# Designing a minibinder for a MaoC-like protein

The target is a MaoC-like domain-containing protein from Pseudomonadota.

Target sequence: MKNLPLYFEDFKIGMSIKTQPKKITKEEIINFAKSYDPQSFHIDEEEAKKGPFKRLVSSGFMTLGKSFTQFFETGVIEGTGMGAWGIDELRWTKPVYPEDILVTQVEILEKKISSKNPSRGTVRSHQTVFNQNNEIVMTWISNFMIKTKVSS

Starting binder sequence: SELAEAAEKILELVERIAEAHPDDEEKQRKAIGLSQTLETVRAGPPLPSRRKINYLQDGGAELAKGSADGPALLREVARLARISDAEERRRQ

A model of the two together, with the target as the first chain:
């Protein structure tokens, strides 16, 4: 089966994607947090033990980036994706720890072609992120823009 | 589980259809969407949503057109939908 990017017309309501699993490492968590969320419980294991989570935990923003990376690596928007205009209903529902293995499941909810520019449309999808114990750690809705076949 | 086995059978048929039509980009893209969706059913444990079942039925019918494995694909998708309905009733 060929690995082809999908255009707007190829996304259908109810279409779903399970990403490849990804481990989130201690090094990734610390390095991200130093730049983007420098709270002690994201950076320093000893301080984290004294904190509310009792261990080092991933920044929620790190977890979001990982989930998007998982979706991108499926290849379905590579070359056809045009960015996103927003995220809705982001919820961090459980802590994410070093060495957790995350999987994102994506389901297409809605799609709408741009009336001003028929070379693109918006696809709205729900993402659910699971850890290795099948617990939900994060949910979010993406509003991403995709080229139409007319634009090609 | 019975749902996972049904999803695997459909996935095999989708892959065979895609392999039989390597230059048909429309079929290739349809096969990608169906394959991705069937992976979520095979993985479980949540029952597939009504949207997901509708997509598999409609997309399966589209992929089946002009394919030697098309009739088998339609039968197996219909079977998966029945299994899903039966399991949903058991959980109610």
């Amino acid at each position: 089966m060929k690995n082809l990017p999908l255009y707007f017309e190829d996304f259908k309501i109810g279409m779903s994607i399970k990403t490849q699993p990804k481990k989130i490492t201690k090094e990734e968590i610390i390095n991200f947090a130093k730049s983007y969320d420098p709270q002690s419980f994201h950076i320093d294991e000893e301080e984290a033990k004294k904190g509310p989570f009792k261990r080092l935990v991933s920044s929620g923003f790190m977890t979001l980036g990982k989930s998007f990376t998982q979706f991108f690596e499926t290849g379905v928007i590579e070359g056809t994706g045009m960015g996103a205009w927003g995220i809705d209903e982001l919820r961090w529902t459980k802590p994410v720890y070093p060495e957790d293995i995350l999987v994102t499941q994506v389901e297409i909810l809605e799609k709408k072609i741009s009336s001003k520019n028929p070379s693109r449309g918006t696809v709205r999808s729900h993402q659910t992120v699971f850890n290795q114990n099948n617990e939900i750690v994060m949910t979010w809705i993406s509003n991403f823009m995709i080229k139409t076949k007319v634009s090609s | 589980s019975e749902l996972a086995e049904a999803a695997e059978k459909i996935l095999e048929l989708v892959e065979r259809i895609a392999e039989a039509h390597p230059d048909d980009e429309e079929k290739q893209r349809k096969a990608i969407g169906l394959s991705q969706t069937l992976e979520t059913v095979r993985a479980g444990p949540p029952l597939p949503s009504r949207r997901k079942i509708n997509y598999l039925q409609d997309g399966g019918a589209e992929l089946a057109k002009g394919s030697a494995d098309g009739p088998a694909l339609l039968r197996e998708v219909a079977r998966l939908a029945r299994i899903s309905d039966a399991e949903e009733r058991r959980r109610q």

All structures and binding effects described here are computed predictions, not experimental measurements.

## Round 1

What happens when the binder takes Q28->V and T37->S in helix 2, plus P45->L in the following loop?

Result: The calculation strongly disfavors the set, and the starting design remains the incumbent. No reliable pose emerges. Binder Q28 had hydrogen-bonded to the backbone of target K2, which a valine side chain cannot do. Serine could in principle keep T37's hydrogen bonds to target S16, but lacks its methyl group for packing. P45 had no lasting contact, though proline may stiffen the loop.

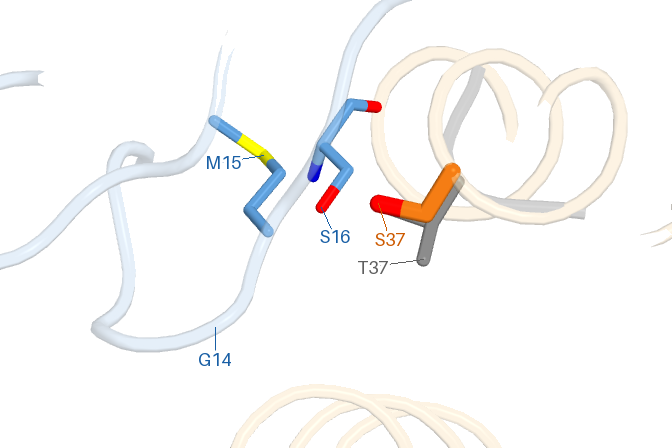
T37->S beside target G14, M15 and S16, with the old side chain gray, the new one orange and target residues blue. Each close-up shows one of several predicted models, with close polar atoms joined by dashes; the text goes by what most predictions agree on, which may be fewer bonds.

## Round 2

How does the binder fare with A31->I and E39->W in helix 2 and Y55->W in helix 3?

Result: These mutations are expected to reduce affinity sharply and are dropped. Binder A31 had rested against target M1, E39 had grazed target K18, and Y55 had covered target K12, G14 and M15. All three replacements are bulkier, so crowding is plausible, but the model cannot place the binder with confidence.

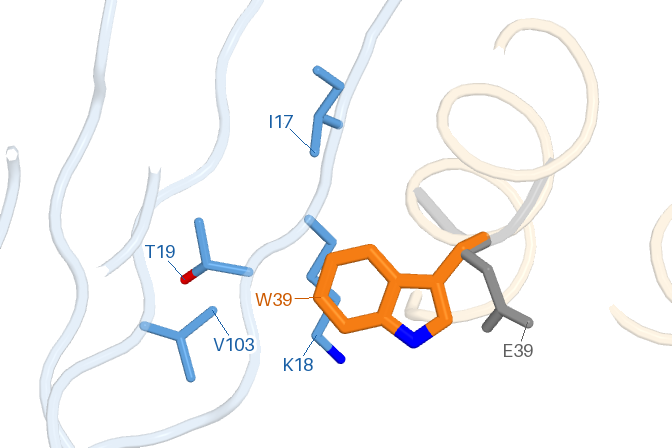
E39->W overlaid on the earlier pose, near target I17, K18, T19 and V103.

## Round 3

What follows from R29->I and T40->Y, both in the binder's helix 2?

Result: The pair is heavily disfavored by the calculation, so the incumbent stays. The binding pose becomes uncertain. Binder R29 had formed a salt bridge with target D10, hydrogen-bonded to the target's P5 backbone and packed against its L4, L6 and Y7. Isoleucine can make neither polar interaction. Tyrosine may also be too large for T40's place against target S16, I17 and K18.

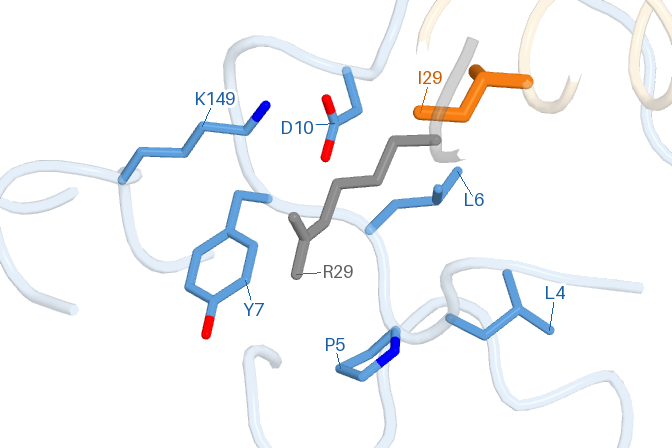
R29->I with target L4, P5, L6, Y7 and D10.

## Round 4

What is the effect of binder I32->L in helix 2 together with G44->K in the loop?

Result: A large reduction in affinity is expected, and neither mutation is kept. Binder I32 had packed against target L4 and L6, but L32 finds no stable partner as the binder shifts. Binder R29 also loses target L6 and Y7. Position 44 has no persistent contact before or after. Leucine's different branching, or the loss of a flexible glycine, could be responsible.

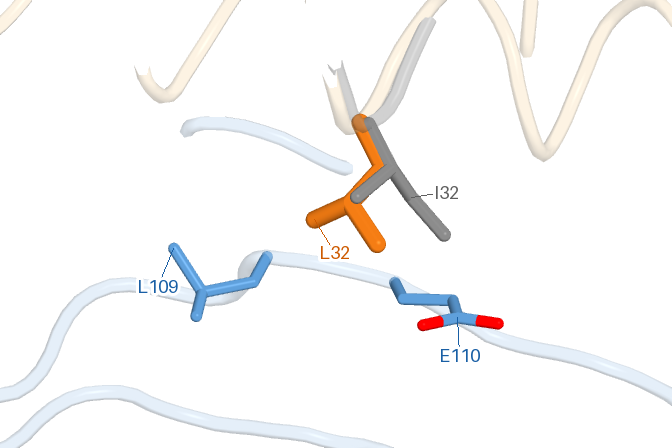
I32->L near target L109 and E110, with the old binder laid onto the new pose.

## Round 5

How does the binder's helix 3 respond to R51->W and Y55->F?

Result: The calculation strongly disfavors this pair, leaving the starting design in place. There is no trustworthy pose to inspect. Binder R51 had packed on target I13 and formed a salt bridge with target E107, and tryptophan replaces that flexible, charged chain with a broad, rigid ring. Phenylalanine removes only the hydroxyl of Y55.

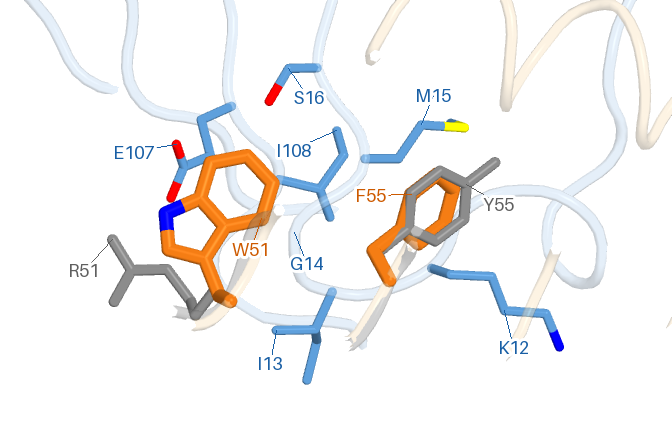
R51->W and Y55->F overlaid on the earlier pose, near target K12, I13, G14, M15 and E107.

## Round 6

What do Q36->Y in helix 2 and G59->E in helix 3 do for the binder?

Result: Together they are expected to enhance affinity, and the variant becomes the incumbent. Binder Y36 keeps the glutamine's contact with target I17, reaches target V76 and hydrogen-bonds to the target's T74 backbone. A ring with a polar tip seems well suited to this hydrophobic patch. Binder E59 only brushes target K12, but offers a complementary charge and should support a helix better than glycine.

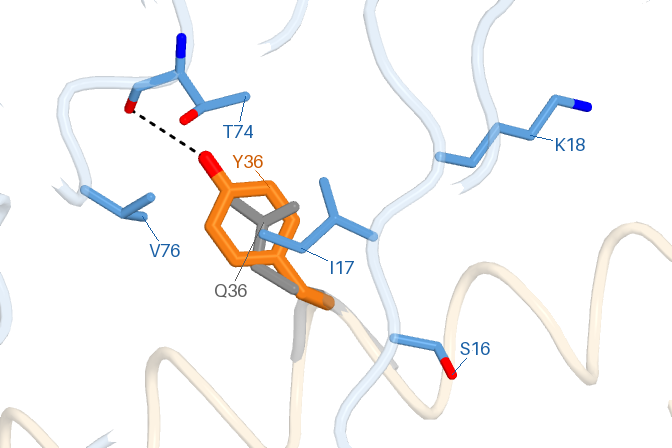
Q36->Y with target I17, T74 and V76.

## Round 7

What comes of binder A18->L in helix 1, P22->A in the next loop and A31->R in helix 2?

Result: The trio is expected to reduce affinity greatly, so the round 6 design stands. Both original alanines had packed against target M1. The pose moves, none of the three new residues holds a contact, and binder R29 stops packing on target D10. Larger side chains may not fit around M1.

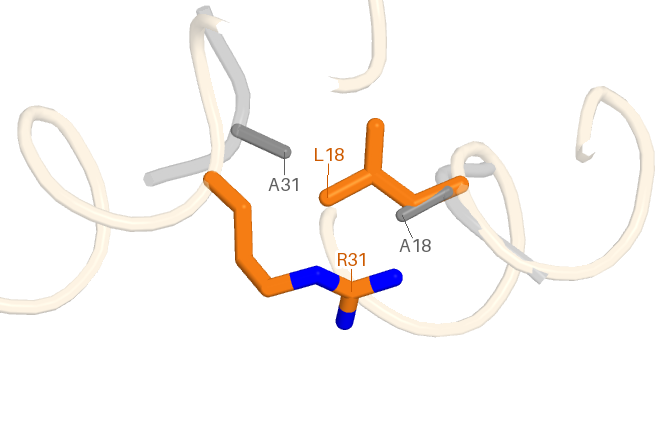
A31->R and A18->L, with the old binder laid onto the new pose.

## Round 8

What changes with binder A43->N at the end of helix 2 and S49->D in the loop?

Result: Predicted affinity is about the same, and the incumbent is retained. Binder N43 only skims target K18, where alanine had packed. D49 loses serine's hydrogen bond to target E107, perhaps through charge repulsion, and binder R51's salt bridge to E107 disappears too. These contacts seem dispensable, or are offset by small gains such as binder E25 meeting target L4.

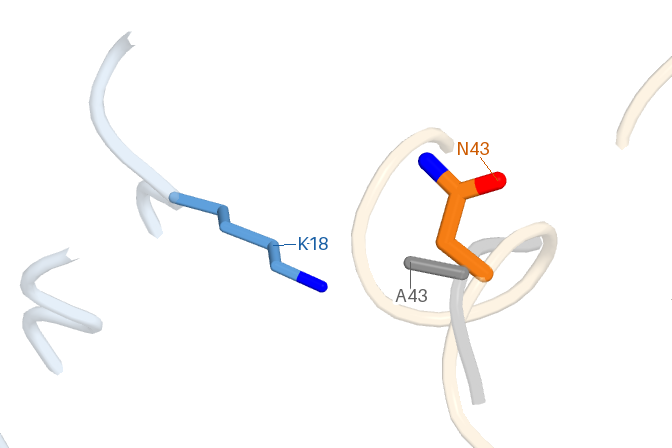
A43->N beside target K18.

## Round 9

How do R29->K and T40->L play out in the binder's helix 2?

Result: The calculation disfavors them, and both are discarded. Binder K29 keeps the salt bridge to target D10 and touches target N3, but loses the P5 hydrogen bond and the packing on L4, L6 and Y7. Charge alone may not replace arginine's broad, hydrogen-bonding head. Meanwhile, binder L40 trades target I17 for Q105, so either mutation could carry the cost.

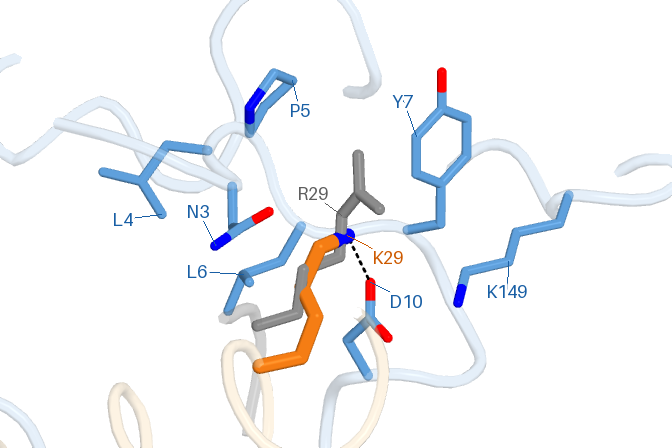
R29->K with target N3, L4, P5, L6, Y7 and D10.

## Round 10

Where does R51->Q with Y55->F leave the binder's helix 3?

Result: Affinity is expected to be essentially unchanged, and the round 6 design continues. Binder Q51 still packs on target I13 without the E107 salt bridge, while F55 covers target K12, G14 and M15 as tyrosine did. Neither the charge nor the hydroxyl appears essential. This points to tryptophan as the likelier problem in round 5, although the incumbent was different then.

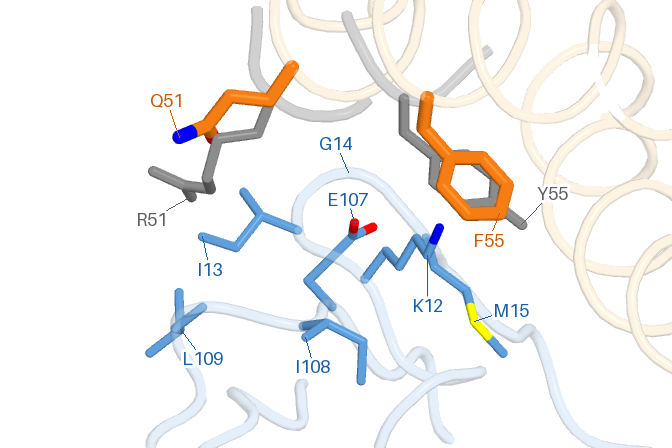
Y55->F and R51->Q with target K12, I13, G14, M15 and E107.

## Round 11

What happens with binder T40->V in helix 2, P46->K in the loop and K52->Q in helix 3?

Result: This set is favored by the calculation and takes over as incumbent. Binder V40, similar in shape to threonine, keeps target S16, I17 and K18 and adds Q105. Where proline had no regular partner, binder K46 hydrogen-bonds to target T128 and lies against F130. Binder Q52 turns a glancing contact with target S16 into a hydrogen bond and packs on E107.

Nearby, the backbone of binder G44 hydrogen-bonds to target Q105, and binder P45 meets target F130 and N134. The newly engaged loop may explain the gain, though no single mutation can be credited.

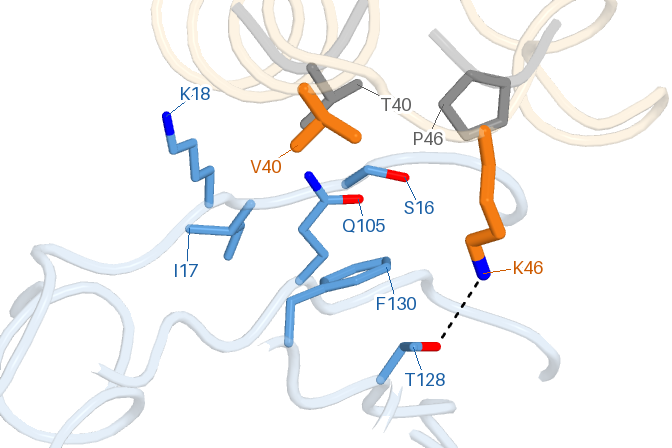
T40->V and P46->K with target S16, I17, K18, Q105, T128 and F130.

## Round 12

How does the design respond to R29->V and T37->A in the binder's helix 2?

Result: Expected affinity falls steeply, and the round 11 design stays. The binder shifts and neither new residue maintains contact. Gone are R29's bonds to target D10 and P5, T37's hydrogen bonds to target S16, and binder E59's salt bridge with target K12. Removing two polar anchors probably leaves the helix poorly positioned.

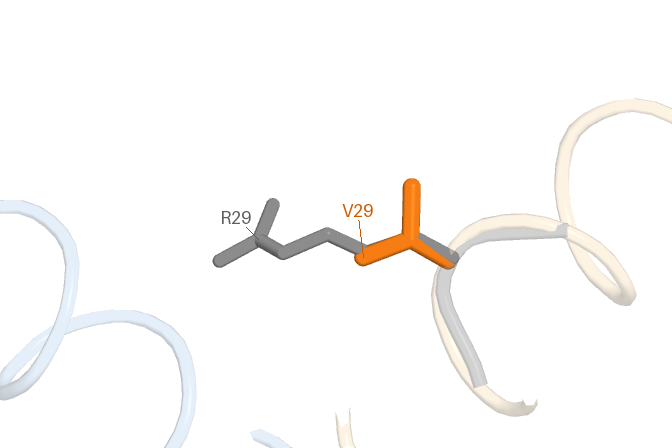
R29->V, with the old binder laid onto the new pose.

## Round 13

What is the outcome of binder S35->L in helix 2 and Y55->N in helix 3?

Result: The calculation strongly disfavors the combination, which is set aside. No dependable pose is found. Leucine adds bulk where binder S35 met target M1, while asparagine lacks the ring that lay across target K12, G14 and M15.

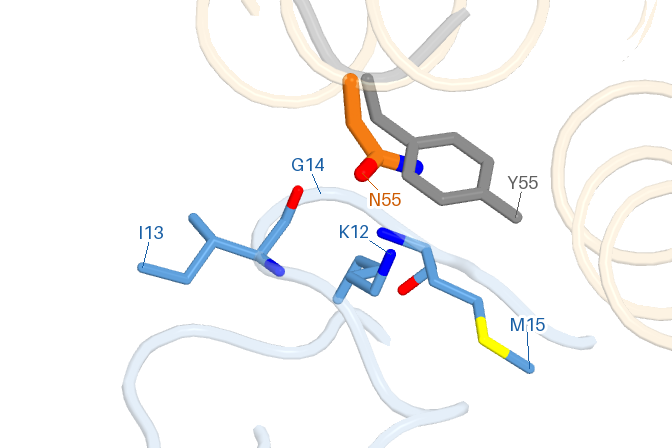
Y55->N overlaid on the earlier pose, near target K12, I13, G14 and M15.

## Round 14

What do V40->F in helix 2 and Y55->Q in helix 3 mean for the binder?

Result: They are expected to reduce affinity substantially, so the incumbent holds. The pose is again unresolved. Phenylalanine may overfill binder V40's site beside target S16, I17 and K18. Glutamine probably cannot replace Y55's flat face over target G14, which has no side chain and leaves room for a ring.

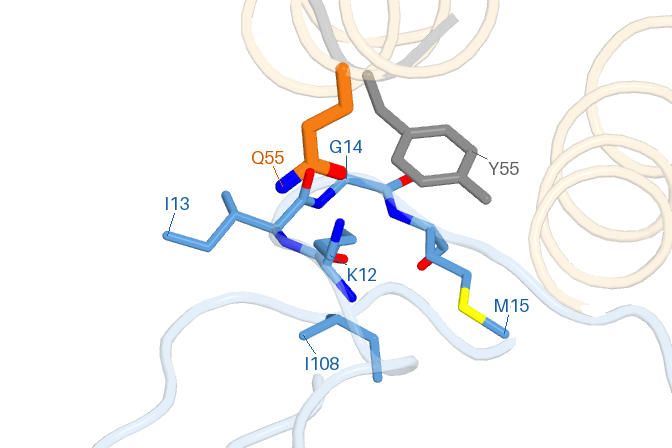
Y55->Q overlaid on the earlier pose, near target K12, I13, G14 and M15.

## Round 15

How does the binder fare with K30->R and S35->A in helix 2?

Result: The pair is expected to enhance affinity and is carried forward. The local contacts do not explain why: binder R30 remains near the like-charged target K12, and A35 has less contact with target M1 than serine did. Alanine may steady the helix. Elsewhere, binder Y55 gains packing on target I13, and E59 on target K12.

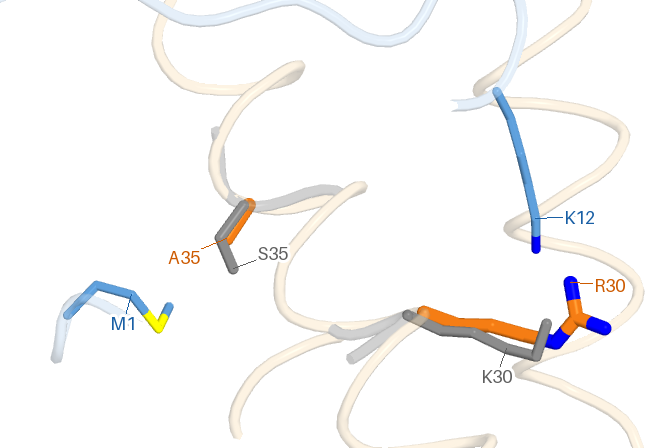
K30->R and S35->A with target M1 and K12.

## What this target wants

The best design combines the mutations of rounds 6, 11 and 15. The calculation favors it far above the start and models its interface with confidence.

Final binder sequence: SELAEAAEKILELVERIAEAHPDDEEKQRRAIGLAYTLEVVRAGPKLPSRRQINYLQDEGAELAKGSADGPALLREVARLARISDAEERRRQ

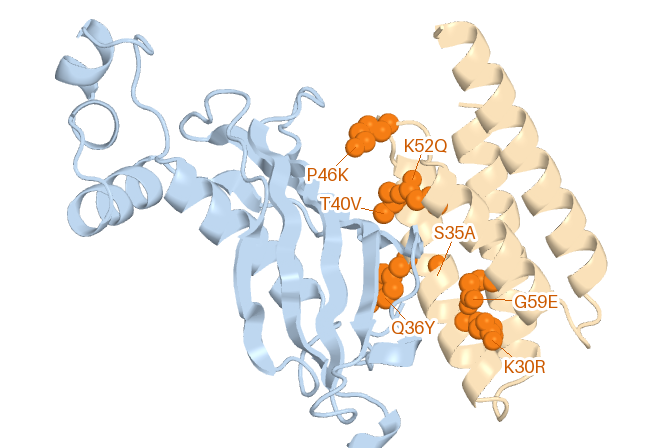
The final complex, with the target pale blue, the binder pale orange and side chains that differ from the start as orange spheres.

Along the binder's helix 2, the predictions favor arginine at 29 for target D10, isoleucine at 32 against L4, tyrosine at 36 over I17 and V76, and threonine at 37 hydrogen-bonding to S16. Position 40 appears to suit a compact, branched residue such as valine.

In the binder's loop, they favor G44, P45 and K46 against target Q105, F130 and T128. In helix 3, they favor glutamine at 52 for target S16, tyrosine or phenylalanine at 55 over G14, and glutamate at 59 for K12. Binder contacts from 49 and 51 to target E107 look more negotiable.

The predictions discourage replacing binder R29 or T37, adding bulk near target M1, putting an aromatic ring at binder position 40 or 51, and swapping the ring at 55 for an amide or tryptophan. Since every round combined mutations, these preferences for individual positions remain inferences.